# A nanobody against an acidic and hydrophobic face of a GAF domain

A surface that sets carboxylates beside hydrophobic side chains poses two problems at once. Nonpolar groups gain from being covered, whereas charged groups resist losing their water unless they receive a polar partner in return. A nanobody faced this combination on a largely helical site of a GAF domain-containing protein from Actinomycetota.

Target sequence: MSTHALDALERIVDEDGGADDVLRSVVQRLVEEPEIAWAGIAFLEQGALALGPRAGTADKSRRLRTPVDFQGRSVGELWVDGRADGAFLEHVALLISAHVLIGWDTRGEYWDAS

Starting nanobody sequence: QVQLVESGGGSAQPGGSLRLSCAVSGSISNIQYMGWFRQAPGKQRELVARIWALTRYENYADSVKGRFTISRDNGWNTVYLQSNSLKPEDSAVYYCNVKILNLPERKFYHYWGQGTQVTVSS

Computed backbone of the complex, before any changes:
């Protein structure tokens, strides 16, 4: 994974707008990487993970799961189907952690989870 | 309420150096990043350098890479820009910027300083 991908993701995370829009753009950008077929962000909701934003074509046999923690608290997971460097995925997980935290408490039903 | 005060601007000769400082006052929590932007007359404000709080990743404009270095103190009360090998094209007003997450409001806020002039002359 290149610094080009990290620079692009940082611009996305710095965009104004709701957390759901930013996180959707993050997963959309992740699947632009050649070795990533699918990306999703799962929120920790009442002790269980609930998949929210996602993009690409899923292949659960290749799924990588990276914890998303905010200030030492688990707030969700970053899921990637394909190949990606672990350090890159940990960097992205830290980068999005604030948005995952605030997207968790959306009463407006921005996510398709039921 | 957050306030940012820049200092260290002024005049320099080409090839010279300046060290910019930005003092951050007020109640600060959940910093996303701190950085420096600049704006020359007739141009748009541009990122010069930024450091992300959680990842510690540093971004630099291509025009300043290798010449400028961003840093901060351990408490994130002050951010610095060491500006070496200055060129006339570096002349601009330099603005300090902080982005924070306000947890009760669940919103991000940007704070800007008033700016400090850097002038590089022949």
């Amino acid at each position: 994974m290149s610094t080009h991908a990290l620079d692009a993701l940082e611009r996305i995370v710095d965009e104004d707008g709701g957390a759901d829009d930013v996180l959707r753009s993050v997963v959309q950008r992740l699947v632009e990487e050649p070795e990533i077929a699918w990306a999703g962000i799962a929120f920790l909701e009442q002790g269980a993970l609930a998949l929210g934003p996602r993009a690409g074509t899923a292949d659960k046999s290749r799924r990588l799961r990276t914890p998303v923690d905010f200030q030492g608290r688990s707030v969700g997971e970053l899921w990637v189907d394909g190949r990606a460097d672990g350090a890159f995925l940990e960097h992205v997980a830290l980068l999005i952690s604030a948005h995952v935290l605030i997207g968790w408490d959306t009463r407006g039903e921005y996510w398709d989870a039921s | 309420q957050v306030q940012l005060v820049e200092s260290g601007g002024g005049s320099a000769q080409p090839g010279g150096s300046l060290r910019l400082s930005c003092a951050v006052s007020g109640s600060i929590s959940n910093i996303q990043y701190m950085g420096w932007f600049r704006q020359a007359p007739g141009k748009q404000r541009e990122l010069v350098a930024r450091i992300w709080a959680l990842t510690r990743y540093e971004n630099y404009a291509d025009s300043v890479k290798g010449r400028f270095t961003i840093s901060r103190d351990n408490g994130w009360n002050t951010v610095y820009l060491q500006s070496n090998s200055l060129k006339p094209e570096d002349s601009a007003v330099y603005y300090c910027n902080v982005k924070i997450l306000n947890l009760p409001e669940r919103k991000f806020y940007h704070y800007w300083g008033q700016g400090t002039q850097v002038t590089v002359s022949s």

The structures and binding changes described here were predicted by computation, and none was observed experimentally. Residues are numbered sequentially along each chain, without an antibody numbering scheme.

One helical stretch of the target presented the acids D7, E10 and D14 alongside L6 and V13. Another supplied H91, L94, L95, A98, H99, L101 and I102, while F70 lay on a strand and Q71 in a loop. Each step made one substitution in the parent, meaning the best design up to that point, and was judged against it.

## Step 1: F108Q

With F108Q in CDR3, predicted affinity decreased sharply. The phenylalanine had rested against the target's A98, H99 and I102, a mostly nonpolar surface suited to an aromatic ring. The glutamine variant yielded no reliable bound arrangement, so its contacts could not be read. A flexible, polar amide was probably a poor cover for this patch, and F108 was retained.

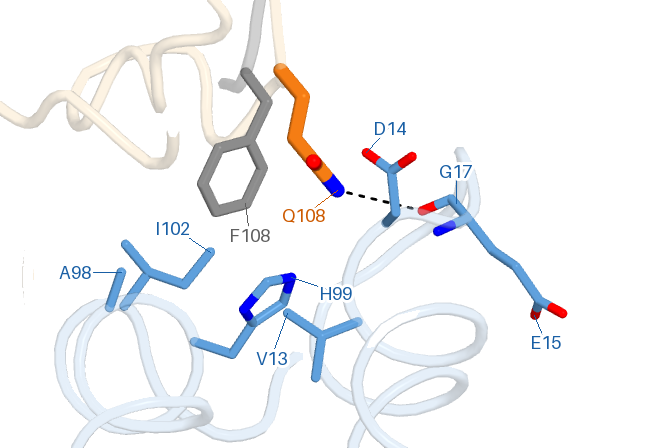
F108Q near the target's A98, H99 and I102, with the old side chain in gray, the new one in orange and target residues in blue. Throughout, dashed lines are the polar contacts of just the one model drawn; some don't hold up in repeat predictions, and the text doesn't count them.

## Step 2: L103S

L103S, also in CDR3, was expected to give a weaker binder. Both leucine and serine only grazed the target's L101, so direct contact explained little. However, the binder's R106 lost its hydrogen bond to the backbone of that same target residue, suggesting that the leucine helped position the loop. The parent was unchanged.

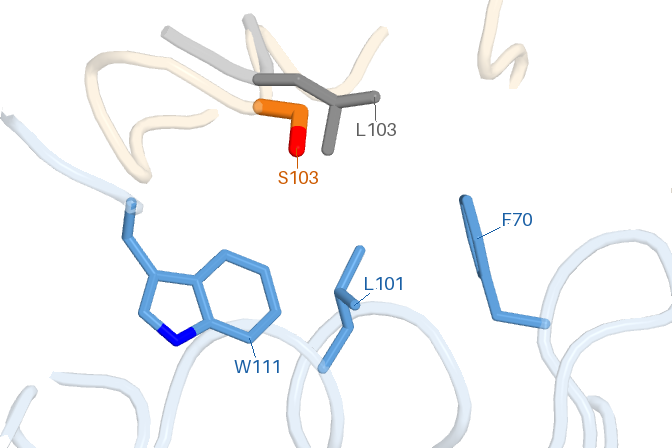
L103S with the target's F70, L101 and W111.

## Step 3: N59Y

The CDR2 substitution N59Y left predicted affinity essentially unchanged. Asparagine had hydrogen-bonded to the target's E10, whereas tyrosine lay against D7. Elsewhere, the binder's T55 gained contact with target L95, and its R106 lost contact with target D105. These gains and losses may have cancelled, and the substitution was not adopted.

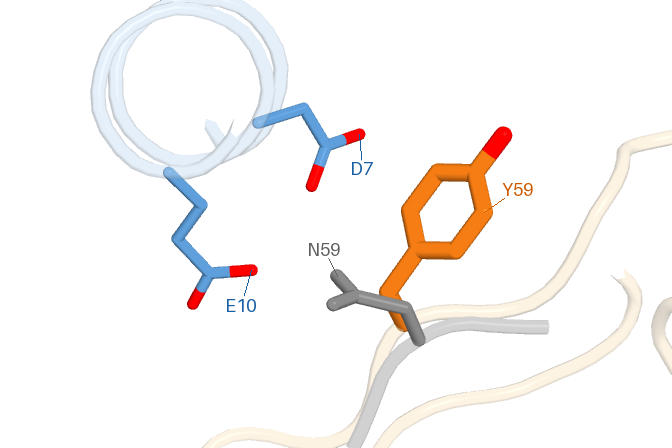
N59Y beside the target's D7 and E10.

## Step 4: T55N

T55N in CDR2 produced what was expected to be a much weaker binder. Threonine had fitted against the target's H91 and L94. Asparagine still met L94 and formed a hydrogen bond to H91, while the binder's Y57 lost touch with target L6. The compact, partly nonpolar threonine may have suited this leucine-rich surface better, although the contacts did not fully account for so large a loss. A new hydrogen bond was no guarantee of improvement, and T55 stayed.

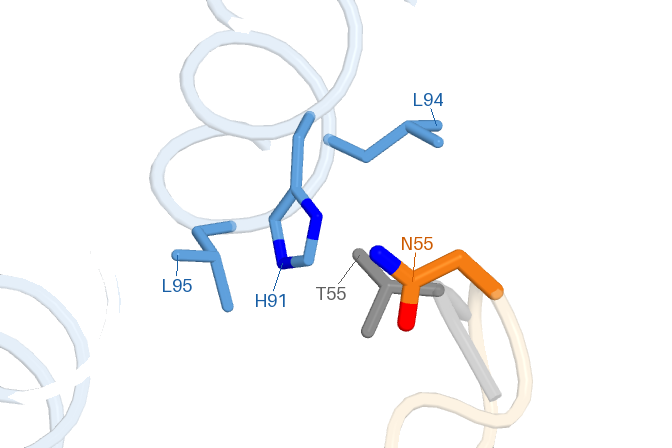
T55N with the target's H91, L94 and L95.

## Step 5: N30F

Predicted affinity increased with N30F in CDR1. Asparagine had hydrogen-bonded to the target's Q71, while phenylalanine lay against both F70 and Q71. Covering the nonpolar F70 was plausibly worth more than a hydrogen bond that water could also supply.

The interface adjusted elsewhere too. The binder's L54 gained contact with target F70 as the binder's L101 lost it, K99 added a hydrogen bond to the backbone of target D14, and Y57 parted from target L6. This design became the parent.

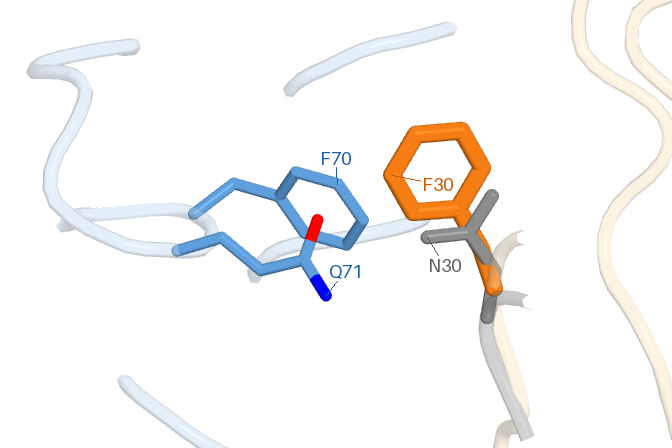
N30F next to the target's F70 and Q71.

## Step 6: P104R

P104R in CDR3 made no appreciable difference to predicted affinity. Neither proline nor arginine kept a consistent contact with the target. An added positive charge apparently offered little without a partner, even against an acidic protein. The parent kept its proline.

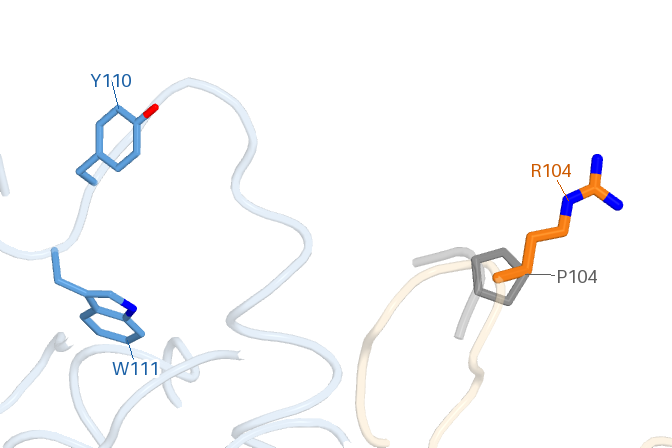
P104R with the target's Y110 and W111.

## Step 7: Q32F

The variant carrying Q32F in CDR1 was expected to be a stronger binder. Glutamine had only brushed the target's V13 and H99, but phenylalanine settled against A98 and H99. The binder's F108 gave up its own contact with A98. The new ring probably filled this region more completely and buried more nonpolar surface. Q32F joined N30F in the parent.

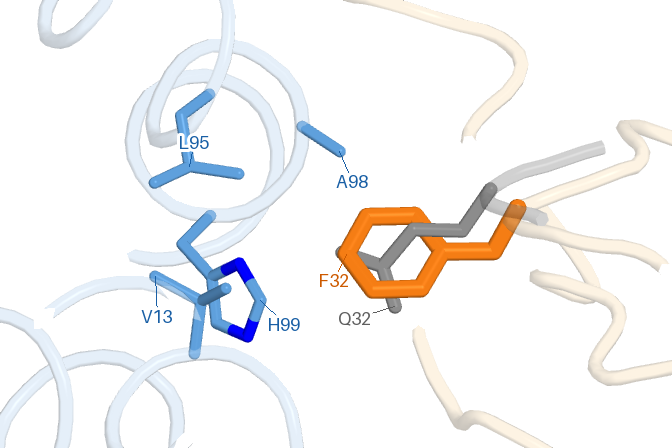
Q32F among the target's V13, L95, A98 and H99.

## Step 8: Y33I

Y33I, at the next CDR1 position, decreased predicted affinity. Tyrosine had both leaned against the target's D14 and hydrogen-bonded to it. Isoleucine, shorter and lacking a donor, scarcely reached that residue. The binder's F32 gained contact with target V13, but this apparently did not compensate, and the substitution was dropped.

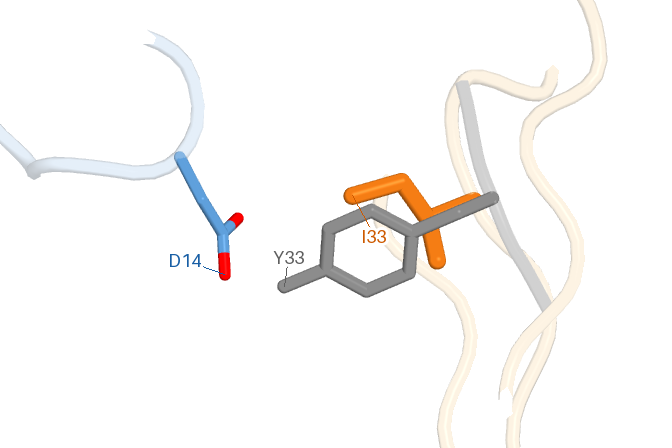
Y33I near the target's D14.

## Step 9: Y33R

A weaker binder was also expected from Y33R. Arginine kept contact with the target's D14 and replaced the hydrogen bond with a salt bridge. The binder's F32, W52 and F108 also gained contacts with target V13, D14 and I102, respectively, so the contacts alone did not explain the decline. One possibility was crowding of positive charge, since the binder's R50 and K99 already paired with D14. Tyrosine remained.

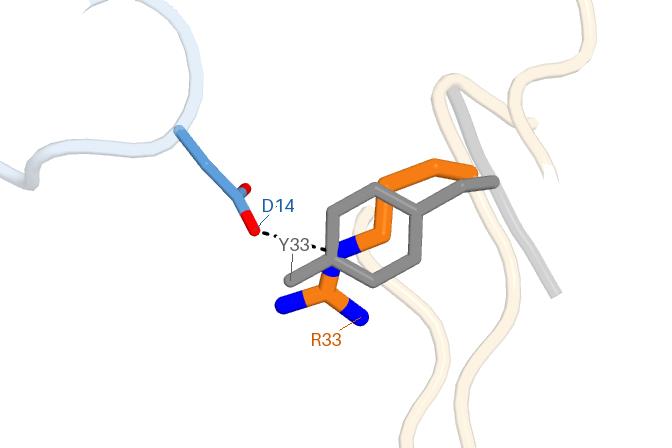
Y33R beside the target's D14.

## Step 10: Y33N

With Y33N, predicted affinity again decreased. Asparagine preserved a hydrogen bond to the target's D14 but lacked the broader contact of the tyrosine ring. The binder's F32 and W52 picked up contacts with target V13 and D14, respectively. A donor alone seemed insufficient, and the parent stood.

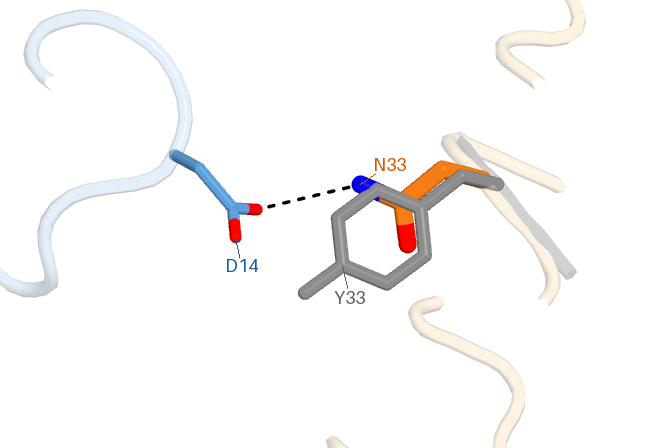
Y33N with the target's D14.

## Step 11: L54N

L54N in CDR2 was expected to bind about as well as the parent. Leucine had touched the target's F70, whereas asparagine hydrogen-bonded to S97. The binder's F32, L103 and F108 gained contacts with target V13, L101 and A98, respectively. Together these may have offset the lost hydrophobic contact, but with no net advantage the substitution was not carried forward.

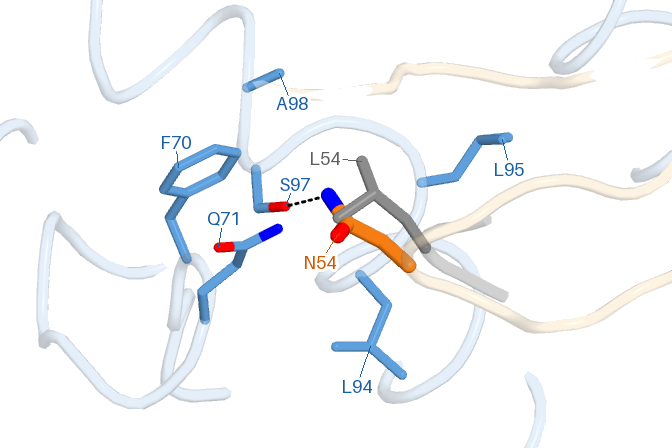
L54N with the target's F70, L94 and S97.

## Step 12: R106T

Predicted affinity decreased when R106T was introduced into CDR3. In this parent, arginine lay along the target's I102 and D105 and formed a salt bridge with the latter. Threonine retained only the I102 contact. Arginine's length and charged tip probably let it serve a nonpolar residue and an acid together, and it was kept.

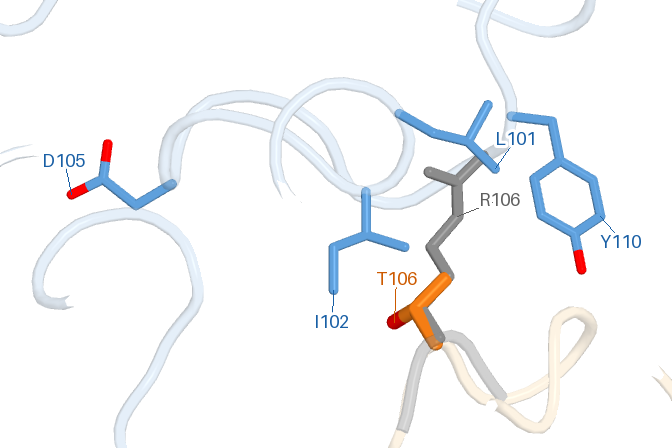
R106T near the target's I102 and D105.

## Step 13: L54I

L54I gave a design expected to be a weaker binder. Where leucine had met the target's F70, isoleucine met L94. Losing F70 could not be the whole explanation, because asparagine had lost it without penalty. Isoleucine branches closer to the backbone than either of those residues and may have fitted the loop less well, while offering no hydrogen bond in exchange. L54 stayed.

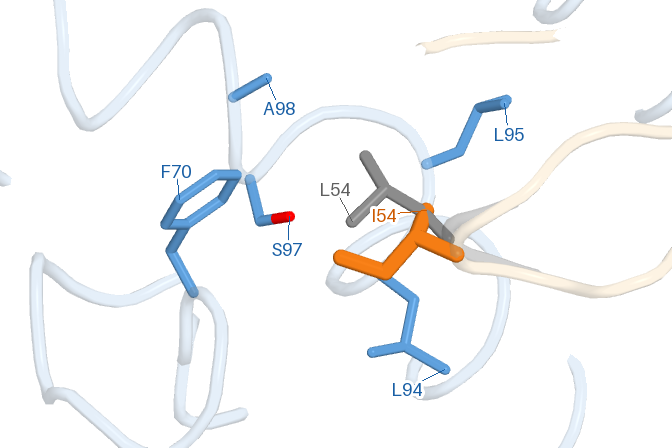
L54I with the target's F70 and L94.

## Step 14: Y33F

Y33F, which removed only a hydroxyl group, decreased predicted affinity. The ring still lay against the target's D14, but the hydrogen bond was gone. Taken with the isoleucine, arginine and asparagine variants, this suggested that the position benefited from a ring and a neutral donor together. The parent kept Y33.

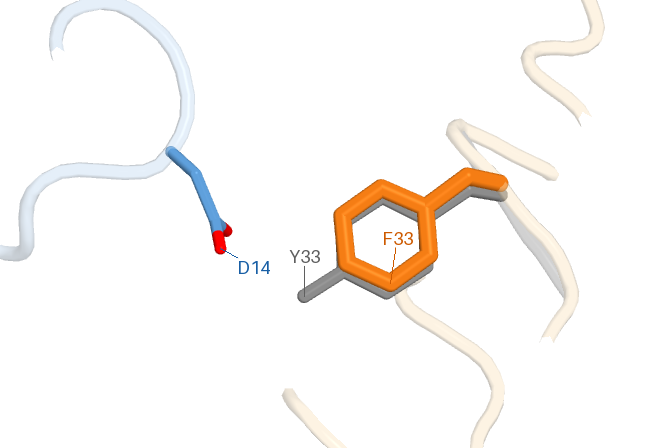
Y33F beside the target's D14.

## Step 15: Y57R

Y57R in CDR2 increased predicted affinity. Tyrosine had rested against the target's E10 and H91. Arginine gave up H91, lay along L6 and E10, and formed salt bridges with both D7 and E10. These acids sat about one helical turn apart, within reach of a single guanidinium group. Unlike D14, neither had a salt bridge to the starting nanobody, which may explain why a positive charge helped here. The substitution entered the parent.

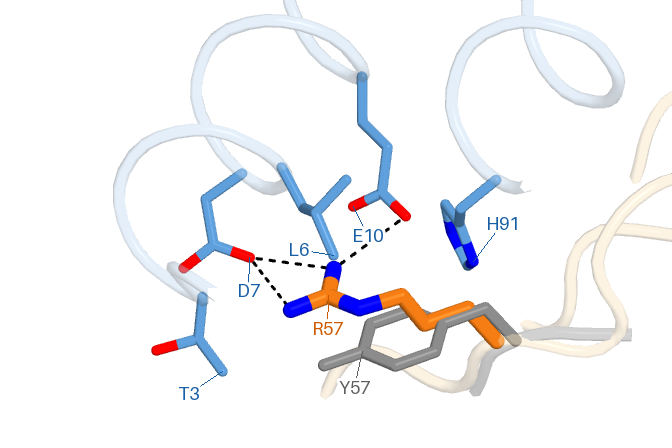
Y57R with the target's L6, D7, E10 and H91.

## Step 16: F30I

After F30I in CDR1, predicted affinity was about the same. Phenylalanine had contacted the target's F70 and Q71, and isoleucine kept only F70. This suggested that the earlier gain over asparagine came mainly from hydrophobic contact with F70 and did not require an aromatic ring. F30 remained in the parent.

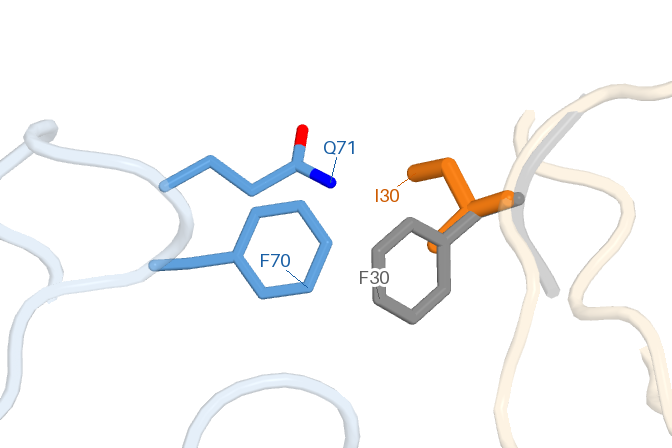
F30I next to the target's F70 and Q71.

## Step 17: R106I

The R106I variant was expected to be a weaker binder. In the current parent, arginine contacted only the target's I102, while isoleucine touched both I102 and D105, so the contacts did not explain the loss. Like threonine, isoleucine was shorter, uncharged and branched near the backbone. Arginine may have offered a better loop shape or a general attraction to D105 even without a steady salt bridge, and it was retained.

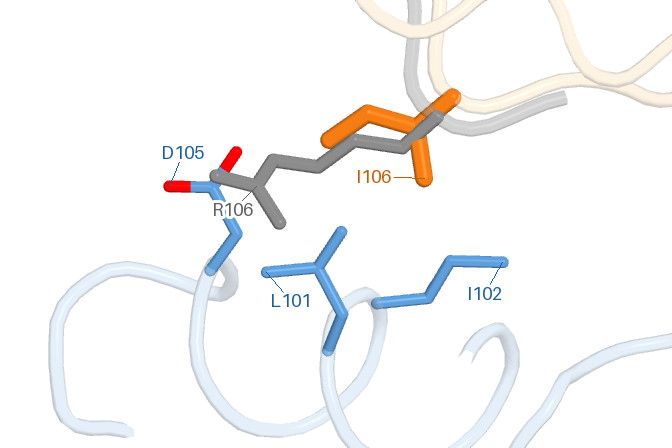
R106I with the target's I102 and D105.

## Step 18: W52I

W52I in CDR2 caused a large decrease in predicted affinity. Tryptophan had spanned the target's E10, V13 and L95, bridging the two helical stretches. Isoleucine still reached E10 and L95 but lost V13. Its much smaller side chain probably left a gap in the middle of the interface, and the substitution was rejected.

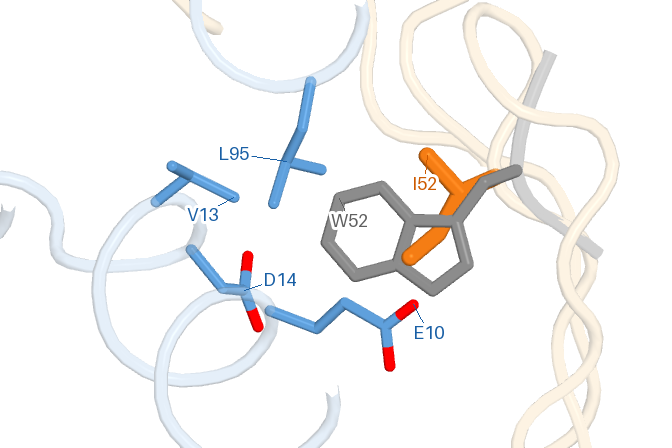
W52I among the target's E10, V13 and L95.

## The final design

The best design overall came from step 15 and carried N30F, Q32F and Y57R. It was expected to be a much stronger binder than the starting nanobody, and its interface was predicted with confidence.

Final nanobody sequence: QVQLVESGGGSAQPGGSLRLSCAVSGSISFIFYMGWFRQAPGKQRELVARIWALTRRENYADSVKGRFTISRDNGWNTVYLQSNSLKPEDSAVYYCNVKILNLPERKFYHYWGQGTQVTVSS

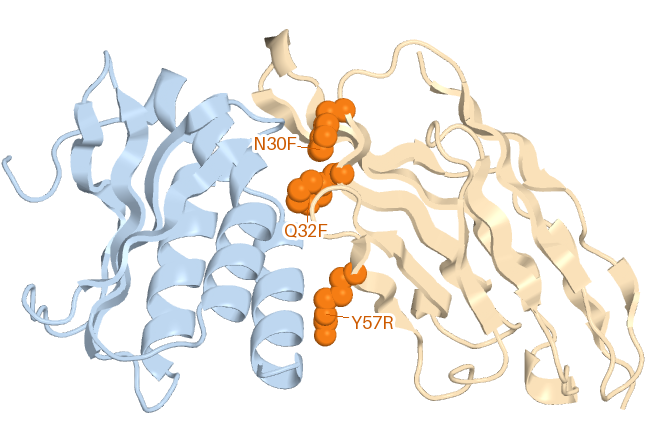
The whole final complex, with the target in pale blue, the binder in pale orange and the side chains that differ from the start as orange spheres.

## What this target wants from a binder

The predictions favored broad aromatic side chains over the nonpolar surface of the helices. The binder's W52 covered target V13 and L95, F32 covered V13, A98 and H99, and F108 adjoined H99. Target F70 was well served by either phenylalanine or isoleucine at binder position 30. Threonine was preferred to asparagine at position 55, against target L94 and L95.

At the target's acids, the predictions favored carefully placed charges and donors. Arginine at binder position 57 paired with D7 and E10, while position 33 did best with tyrosine's ring and hydroxyl against D14. The binder's R50 and K99 also formed salt bridges with D14, though neither was varied. In CDR3, R106 and L103 were worth keeping despite their modest final contacts.

The predictions argued most strongly against shrinking W52 or placing polar amides at binder positions 55 and 108. They also disfavored isoleucine at 54, short uncharged residues at 106, and a further positive charge at 33, where target D14 already had two cationic partners.